Interviewer: We have a 66-residue minibinder and its target, a STAS domain-containing protein.

The target sequence is: MAAIALPENLDLKAAAPLKAALVERRGAAIEIEADKVRRLGGLCLQVLLAGRKAWEQDGQVFSIKGPSEAFVETIRLFGAEGALLSAEFQGAES

The starting design is: SDNDEKAWKVIKKMLLKIAKEFGLDYEEAKKRIKKLWEKKKGSFDSSKPPEEIAAEFHQKTGILIQ

Predicted complex (target, then binder):
């Protein structure tokens, strides 16, 4: 199982490294540690959404762990809780 | 203002694009972001092009529309 610890500031500059980190870890279940995020930018949000879609296509678990309040707030503002937080809940298996 | 209305249209266009691409709930997102936009729009420089006002909205609120 792979893991990525998200930095505090997921702004425009963070998008390319985040995408690279996901590409490097594709092929296994992944845990995205979002507990330290203070700002989630839309480009990084799109990278995470694309990543979730890729893991879903692979039949692999993509889960968001411990999302910070700032992370959740942005996710909800874009109506993305079903796409990203559901992936986390799917990985938790009900 | 007219530039404010145009800026909101820019924000909506980007939101719709993202929502279609990733299967997001556009109507809920539009409603939630509209509330924030209405609260904050008076703090932006409305003499700027609508695209710059939309970028400033992102900068001041942490909501990124790119």
């Amino acid at each position: 199982m792979a893991a990525i610890a998200l930095p505090e500031n997921l702004d425009l500059k963070a998008a390319a490294p985040l995408k690279a980190a996901l590409v490097e870890r594709r092929g296994a279940a992944i845990e995205i540690e979002a507990d330290k995020v203070r700002r989630l930018g839309g480009l990084c949000l799109q990278v995470l959404l694309a990543g979730r879609k890729a893991w879903e296509q692979d039949g692999q678990v993509f889960s968001i762990k411990g999302p910070s309040e700032a992370f959740v707030e942005t996710i909800r503002l874009f109506g993305a809780e079903g796409a990203l937080l559901s992936a986390e809940f799917q990985g938790a298996e009900s | 203002s007219d530039n404010d209305e145009k800026a909101w249209k820019v924000i909506k266009k980007m939101l719709l694009k993202i929502a279609k691409e990733f299967g997001l709930d556009y109507e809920e997102a539009k409603k939630r972001i509209k509330k924030l936009w209405e609260k904050k729009k008076g703090s932006f420089d409305s003499s700027k092009p609508p695209e710059e006002i939309a970028a400033e909205f992102h900068q001041k609120t942490g909501i990124l529309i790119q």

How does the design sit?

Designer: Every structure and verdict on binding here comes from computation, not experiment. Three binder helices meet a largely hydrophobic surface. Binder Leu15, Leu24, Ala29, Ile33 and Ile63 gather around target Phe78. From helix 1, Ile18 rests on target Gln46, and Phe22 on target Leu49 and Ala50. From helix 2, Arg32 forms a salt bridge with target Glu81. Each variant is compared with the parent, meaning the best design so far.

Interviewer: What happens with I63V and L64F?

Designer: The variant scores level with the parent, which stays. In helix 3, Ile63 lies against target Leu77 and Phe78, and Leu64 against target Gly42 and Leu43. The shorter valine and bulkier phenylalanine only graze those partners, and binder Ile33 loses target Phe78, so looser packing here seems tolerated.

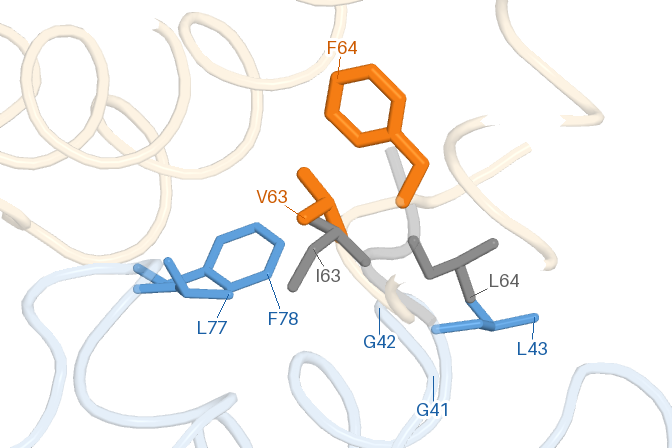
I63V and L64F near target Gly42, Leu43, Leu77 and Phe78, with old side chains gray, new ones orange and target residues blue. These views use one predicted model apiece and draw its polar contacts as dashes; some don't hold up in repeat predictions, and the text doesn't count them.

Interviewer: And G42K?

Designer: Predicted binding is essentially unchanged, and the change is not kept. The binder's own Gly42, in helix 2, makes no lasting contact with the target, and neither does lysine.

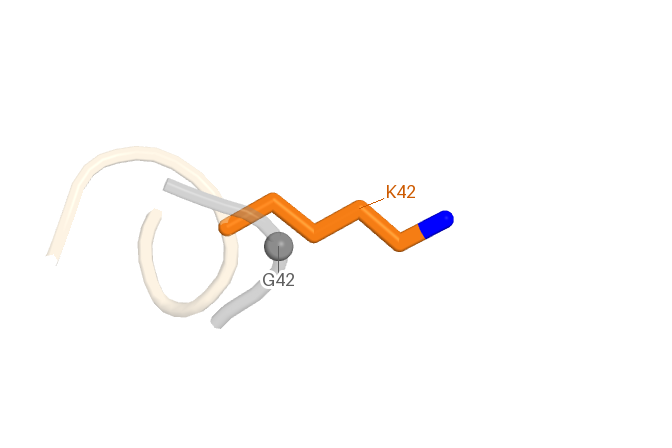
G42K, with no target residue close enough to draw.

Interviewer: What about R32A?

Designer: It underperforms the parent in silico. Besides pairing with target Glu81, binder Arg32 hydrogen-bonds to the backbone of target Arg76 and lies along that residue and Leu77. With alanine, the binder cannot be placed reliably. I infer that arginine's reach and charged tip matter, since a methyl group offers neither.

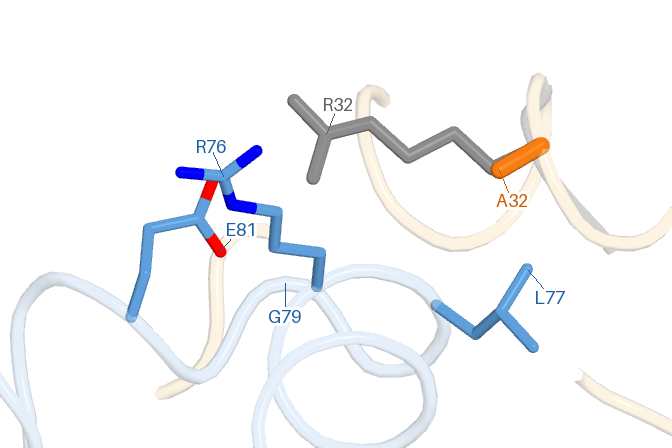
R32A laid onto the parent's pose, near target Arg76, Leu77 and Glu81.

Interviewer: How does Q59L fare?

Designer: It scores about the same, so the parent stands. Gln59 in helix 3 only brushes target Arg39, and leucine finds no stable partner, so the added hydrophobic surface apparently goes unused.

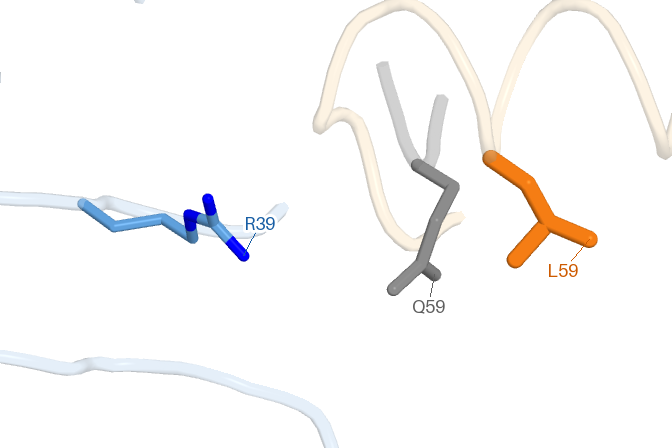
Q59L beside target Arg39.

Interviewer: And I18V with F22L?

Designer: The pair is predicted to diminish binding. Both helix 1 side chains shrink, where the originals cover target Gln46, Leu49 and Ala50, and no dependable pose emerges. Hydrophobicity may be insufficient without the size to match, though either change could be responsible.

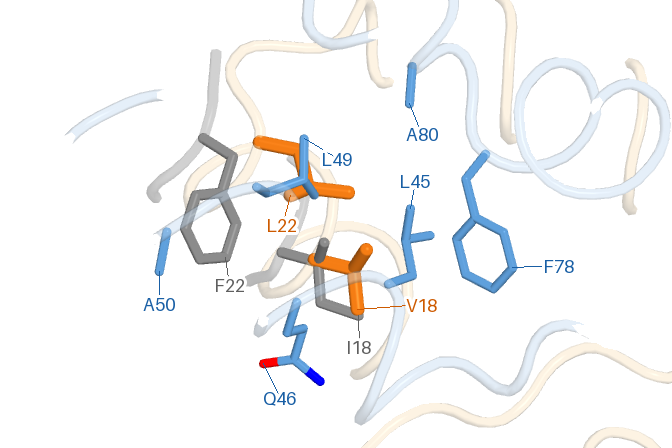
I18V and F22L laid onto the parent's pose, near target Gln46, Leu49 and Ala50.

Interviewer: What do F22E and A29W do?

Designer: Together they score far below the parent, and the binder's placement becomes uncertain. Glutamate puts a charge where a ring covered target Leu49 and Ala50, while tryptophan adds bulk in helix 2 where alanine met target Phe78. Burying a charge and crowding a tight spot are both plausible costs.

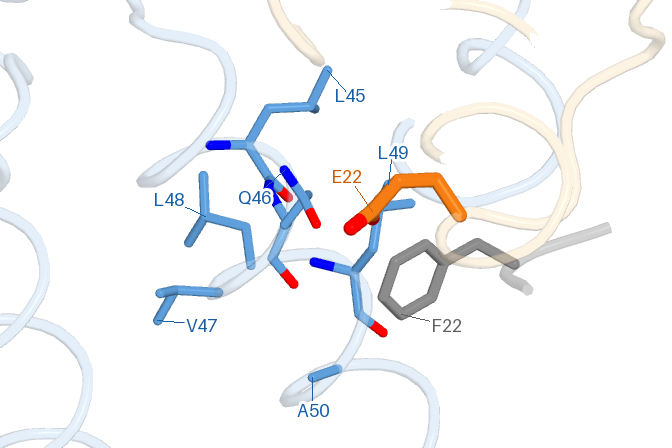
F22E laid onto the parent's pose, near target Gln46, Leu49 and Ala50.

Interviewer: What about H58F?

Designer: It outperforms the parent in silico by a wide margin and becomes the new parent. His58 in helix 3 has no persistent target contact. Phe58 settles against target Phe78, and its backbone hydrogen-bonds to that of target Gly42. A nonpolar ring probably suits this patch better than polar histidine.

The pose also shifts. Binder Phe22 gains target Lys53, binder Leu36 reaches target Leu77, and binder Gln59 meets target Leu12, while binder Leu15, Leu24 and Ile63 leave target Phe78. The benefit may therefore be spread across the interface.

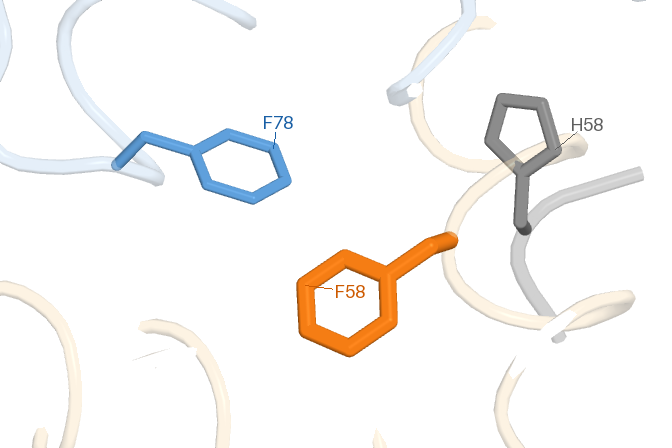
H58F beside target Phe78, with the old binder laid onto the new pose.

Interviewer: How do I18T and F22L compare with that parent?

Designer: They score far below it, with no trustworthy pose. Threonine brings a smaller, more polar group to the spot facing target Gln46, and leucine replaces the ring spanning target Leu49, Ala50 and Lys53. Helix 1 packing appears to matter even with binder Phe58 present.

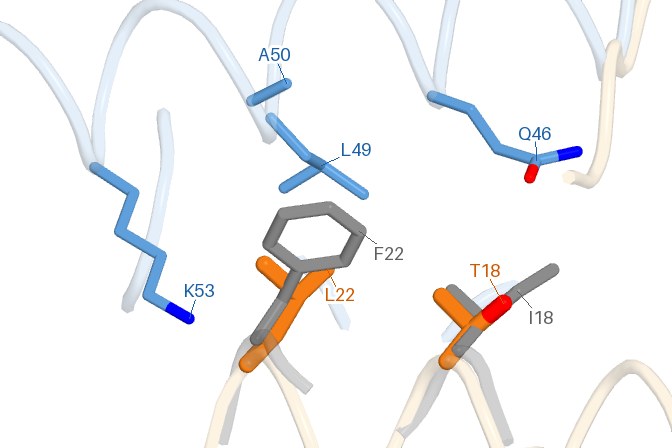
I18T and F22L laid onto the parent's pose, near target Gln46, Leu49, Ala50 and Lys53.

Interviewer: And F58V with Q59E?

Designer: That is predicted to diminish binding sharply. Binder Val58 keeps neither the packing with target Phe78 nor the bond to target Gly42. Binder position 59 trades target Leu12 for a backbone hydrogen bond to target Arg39, and contacts with target Lys53 and Glu73 disappear elsewhere. Losing the ring is a likely cause, but the glutamate may contribute.

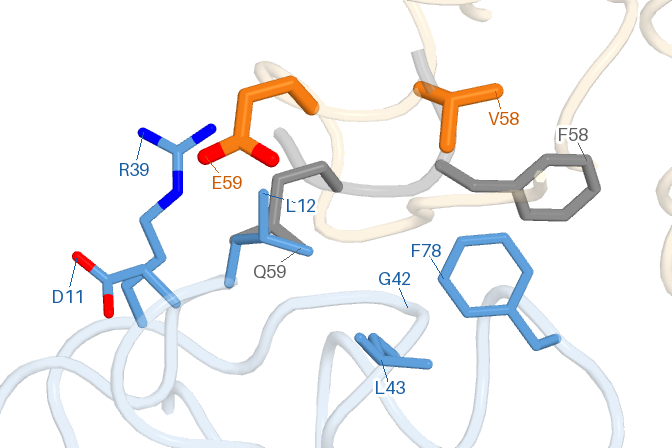
F58V and Q59E near target Leu12, Arg39, Gly42 and Phe78.

Interviewer: What comes of E21D and R32W?

Designer: The variant greatly underperforms in silico. In the parent, Glu21 of helix 1 makes a backbone hydrogen bond to target Lys53, and binder Arg32 holds target Arg76, Leu77 and Glu81. The variant sits differently, with aspartate forming a salt bridge to target Lys19 and tryptophan lying on target Leu49. These new contacts apparently cannot replace the old arrangement.

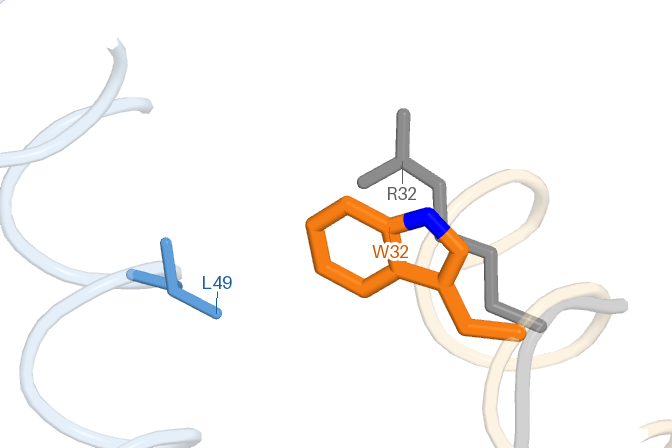
R32W beside target Leu49, with the old binder laid onto the new pose.

Interviewer: And T61V with I63E?

Designer: This pair scores above the parent and is carried forward. In helix 3, Thr61 touches target Leu77 and Phe78, and valine keeps both while adding target Gly41. Binder Ile63 leans on target Arg39 in the parent, whereas glutamate hardly reaches it. Binder Leu15 also regains target Phe78.

Swapping a hydroxyl for a methyl plausibly suits this oily patch, though neither change is tested alone. Despite the opposite charges, no salt bridge appears between the glutamate and target Arg39.

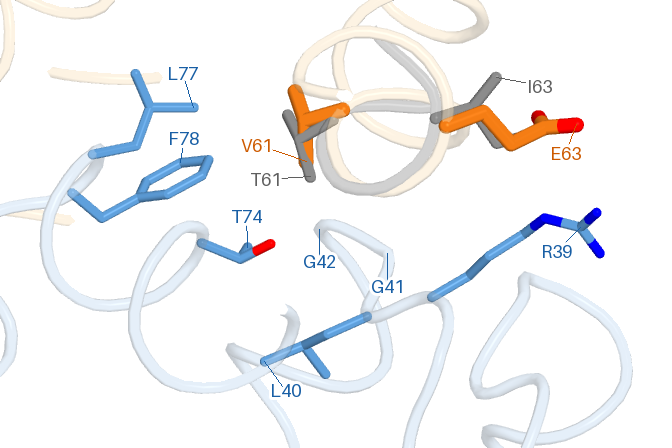
T61V and I63E near target Arg39, Gly41, Leu77 and Phe78.

Interviewer: What about I18L and F22I?

Designer: Predicted binding is much diminished. Binder Leu18 keeps target Gln46 and adds Phe78, but binder Ile22 holds only target Leu49, giving up Ala50. Binder Phe58 gains packing with target Gly42, while binder Gly62 loses its backbone hydrogen bond with target Leu40. Reshaping helix 1 seems to disturb helix 3 too.

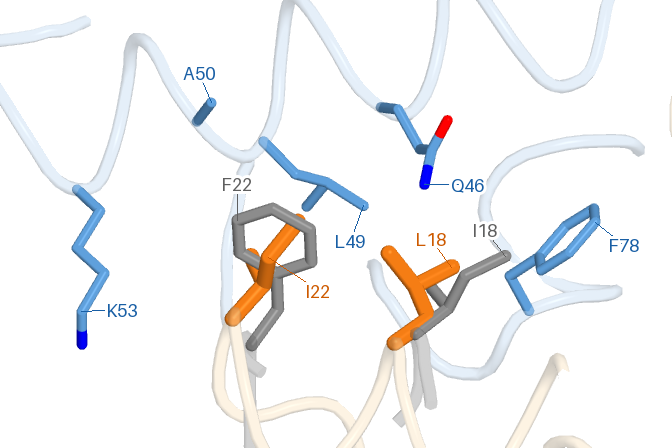
I18L and F22I near target Gln46, Leu49, Ala50 and Phe78.

Interviewer: And F22I with I33F?

Designer: That scores far below the parent, and no convincing pose is found. The ring over target Leu49 and Ala50 goes, and another appears in helix 2, where isoleucine fitted against target Leu77 and Phe78. One site may be underfilled and the other crowded.

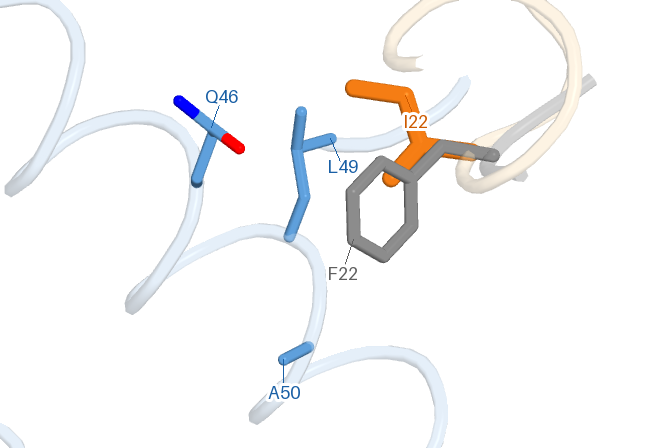
F22I laid onto the parent's pose, near target Gln46, Leu49 and Ala50.

Interviewer: How do L15F and A29G fare?

Designer: They are predicted to boost binding, and this variant becomes the parent. Phe15 in helix 1 meets target Phe78 as leucine did, now ring against ring. Binder Ala29 also pressed on that residue, whereas glycine just skims it, Leu77 and Gly79. Binder Ile33 loses target Phe78, but Asp25, in the binder's loop, gains packing and a backbone hydrogen bond with target Gly79. Perhaps removing the methyl makes room for the larger ring and lets the loop approach, but the credit belongs to the pair.

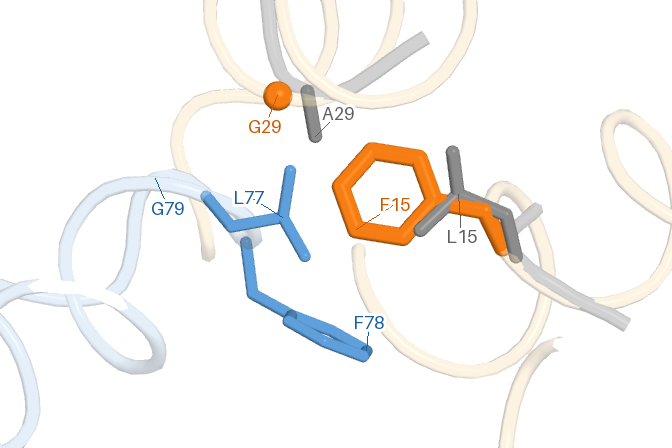
L15F and A29G near target Leu77, Phe78 and Gly79.

Interviewer: What about F15L with I65L?

Designer: The variant underperforms heavily in silico. Binder Leu15 scarcely reaches target Phe78, which the ring covered, while Leu65 in helix 3 retains isoleucine's partners, target Glu73 and Thr74. Binder Ile33 regains target Phe78, but binder Asp25 loses its packing with target Gly79, and binder Arg32 its salt bridge. Leucine at 15 may be too small once position 29 is glycine, although I65L could also cost something.

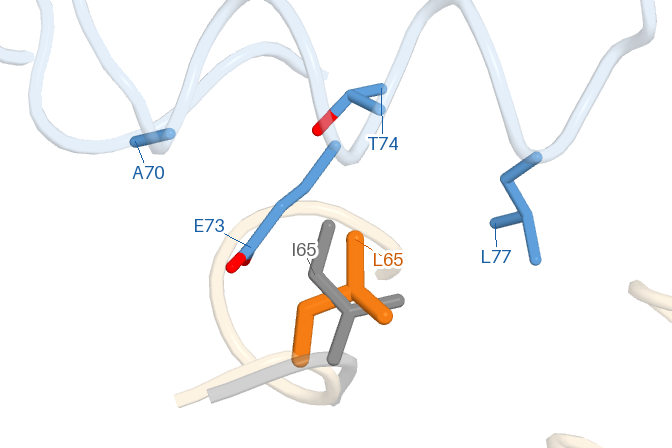
I65L near target Ala70, Glu73, Thr74 and Leu77.

Interviewer: And F22I alone?

Designer: It scores far below the parent. Isoleucine retains target Leu49 and Ala50 but misses Lys53. Although binder Ile33 recovers target Phe78, the backbone bonds from binder Asp25 to target Gly79 and from binder Gly62 to target Leu40 both vanish. Here the loss traces to one change, which suggests that the broad, flat ring helps seat the whole binder.

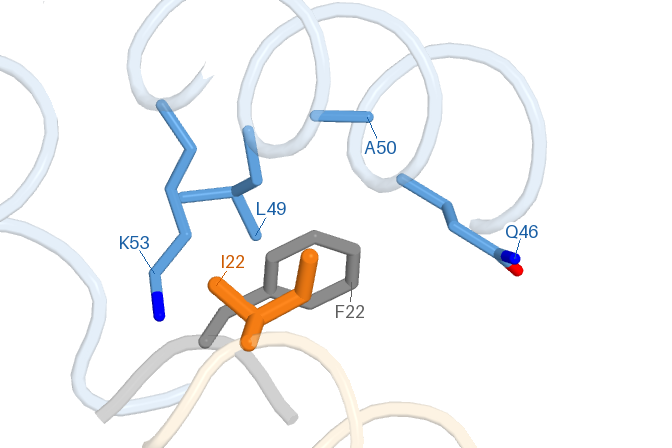
F22I near target Gln46, Leu49, Ala50 and Lys53.

Interviewer: What happens with E21K and F22I together?

Designer: They are predicted to diminish binding greatly. In the parent these positions engage target Leu49, Ala50 and Lys53, whereas the variant has no reliable placement. A lysine near target Lys53 might be repelled, but F22I is costly enough alone that the lysine's role is unclear.

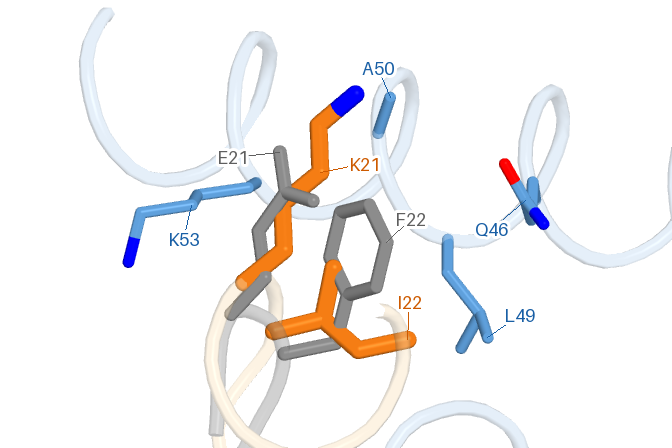
E21K and F22I near target Gln46, Leu49, Ala50 and Lys53.

Interviewer: Which design comes out best overall?

Designer: The one carrying L15F, A29G, H58F, T61V and I63E. It scores far above the starting design, and its interface is predicted with confidence.

Its sequence is: SDNDEKAWKVIKKMFLKIAKEFGLDYEEGKKRIKKLWEKKKGSFDSSKPPEEIAAEFFQKVGELIQ

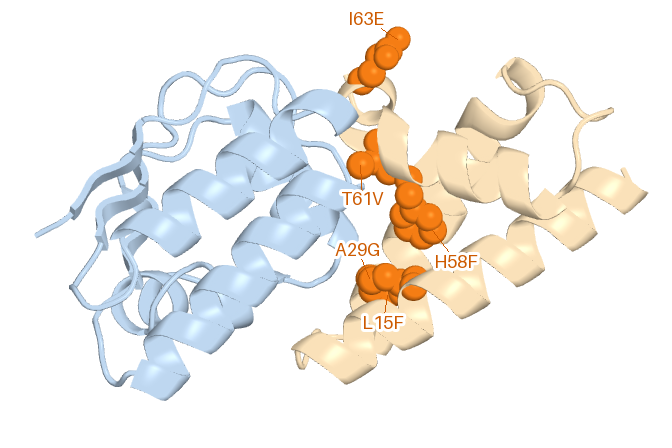
The final complex, with the target pale blue, the binder pale orange and side chains that differ from the start as orange spheres.

Interviewer: So what does this target want from a binder?

Designer: The predictions favor hydrophobic cover around target Leu77 and Phe78. Phenylalanine at binder position 58 has the clearest support, and binder Phe15, Ile33, Leu36 and Val61 complete the cover. Phe15 is favored together with Gly29, and Val61 together with Glu63.

Beside that patch, they favor binder Phe22 across target Leu49, Ala50 and Lys53, and the long, positive Arg32 reaching target Glu81 and the backbone of Arg76. Binder Ile18 on target Gln46 is prudent to keep, though it is never changed alone. The favored pose also makes backbone-to-backbone hydrogen bonds from binder Asp25, Phe58 and Gly62 to target Gly79, Gly42 and Leu40, respectively.

The predictions argue against giving up the rings at binder positions 15, 22 and 58 for smaller side chains, against trading the ring at 22 for a charge, and against replacing Arg32. Of these, only F22I and R32A are isolated, so they are the firmest things to avoid.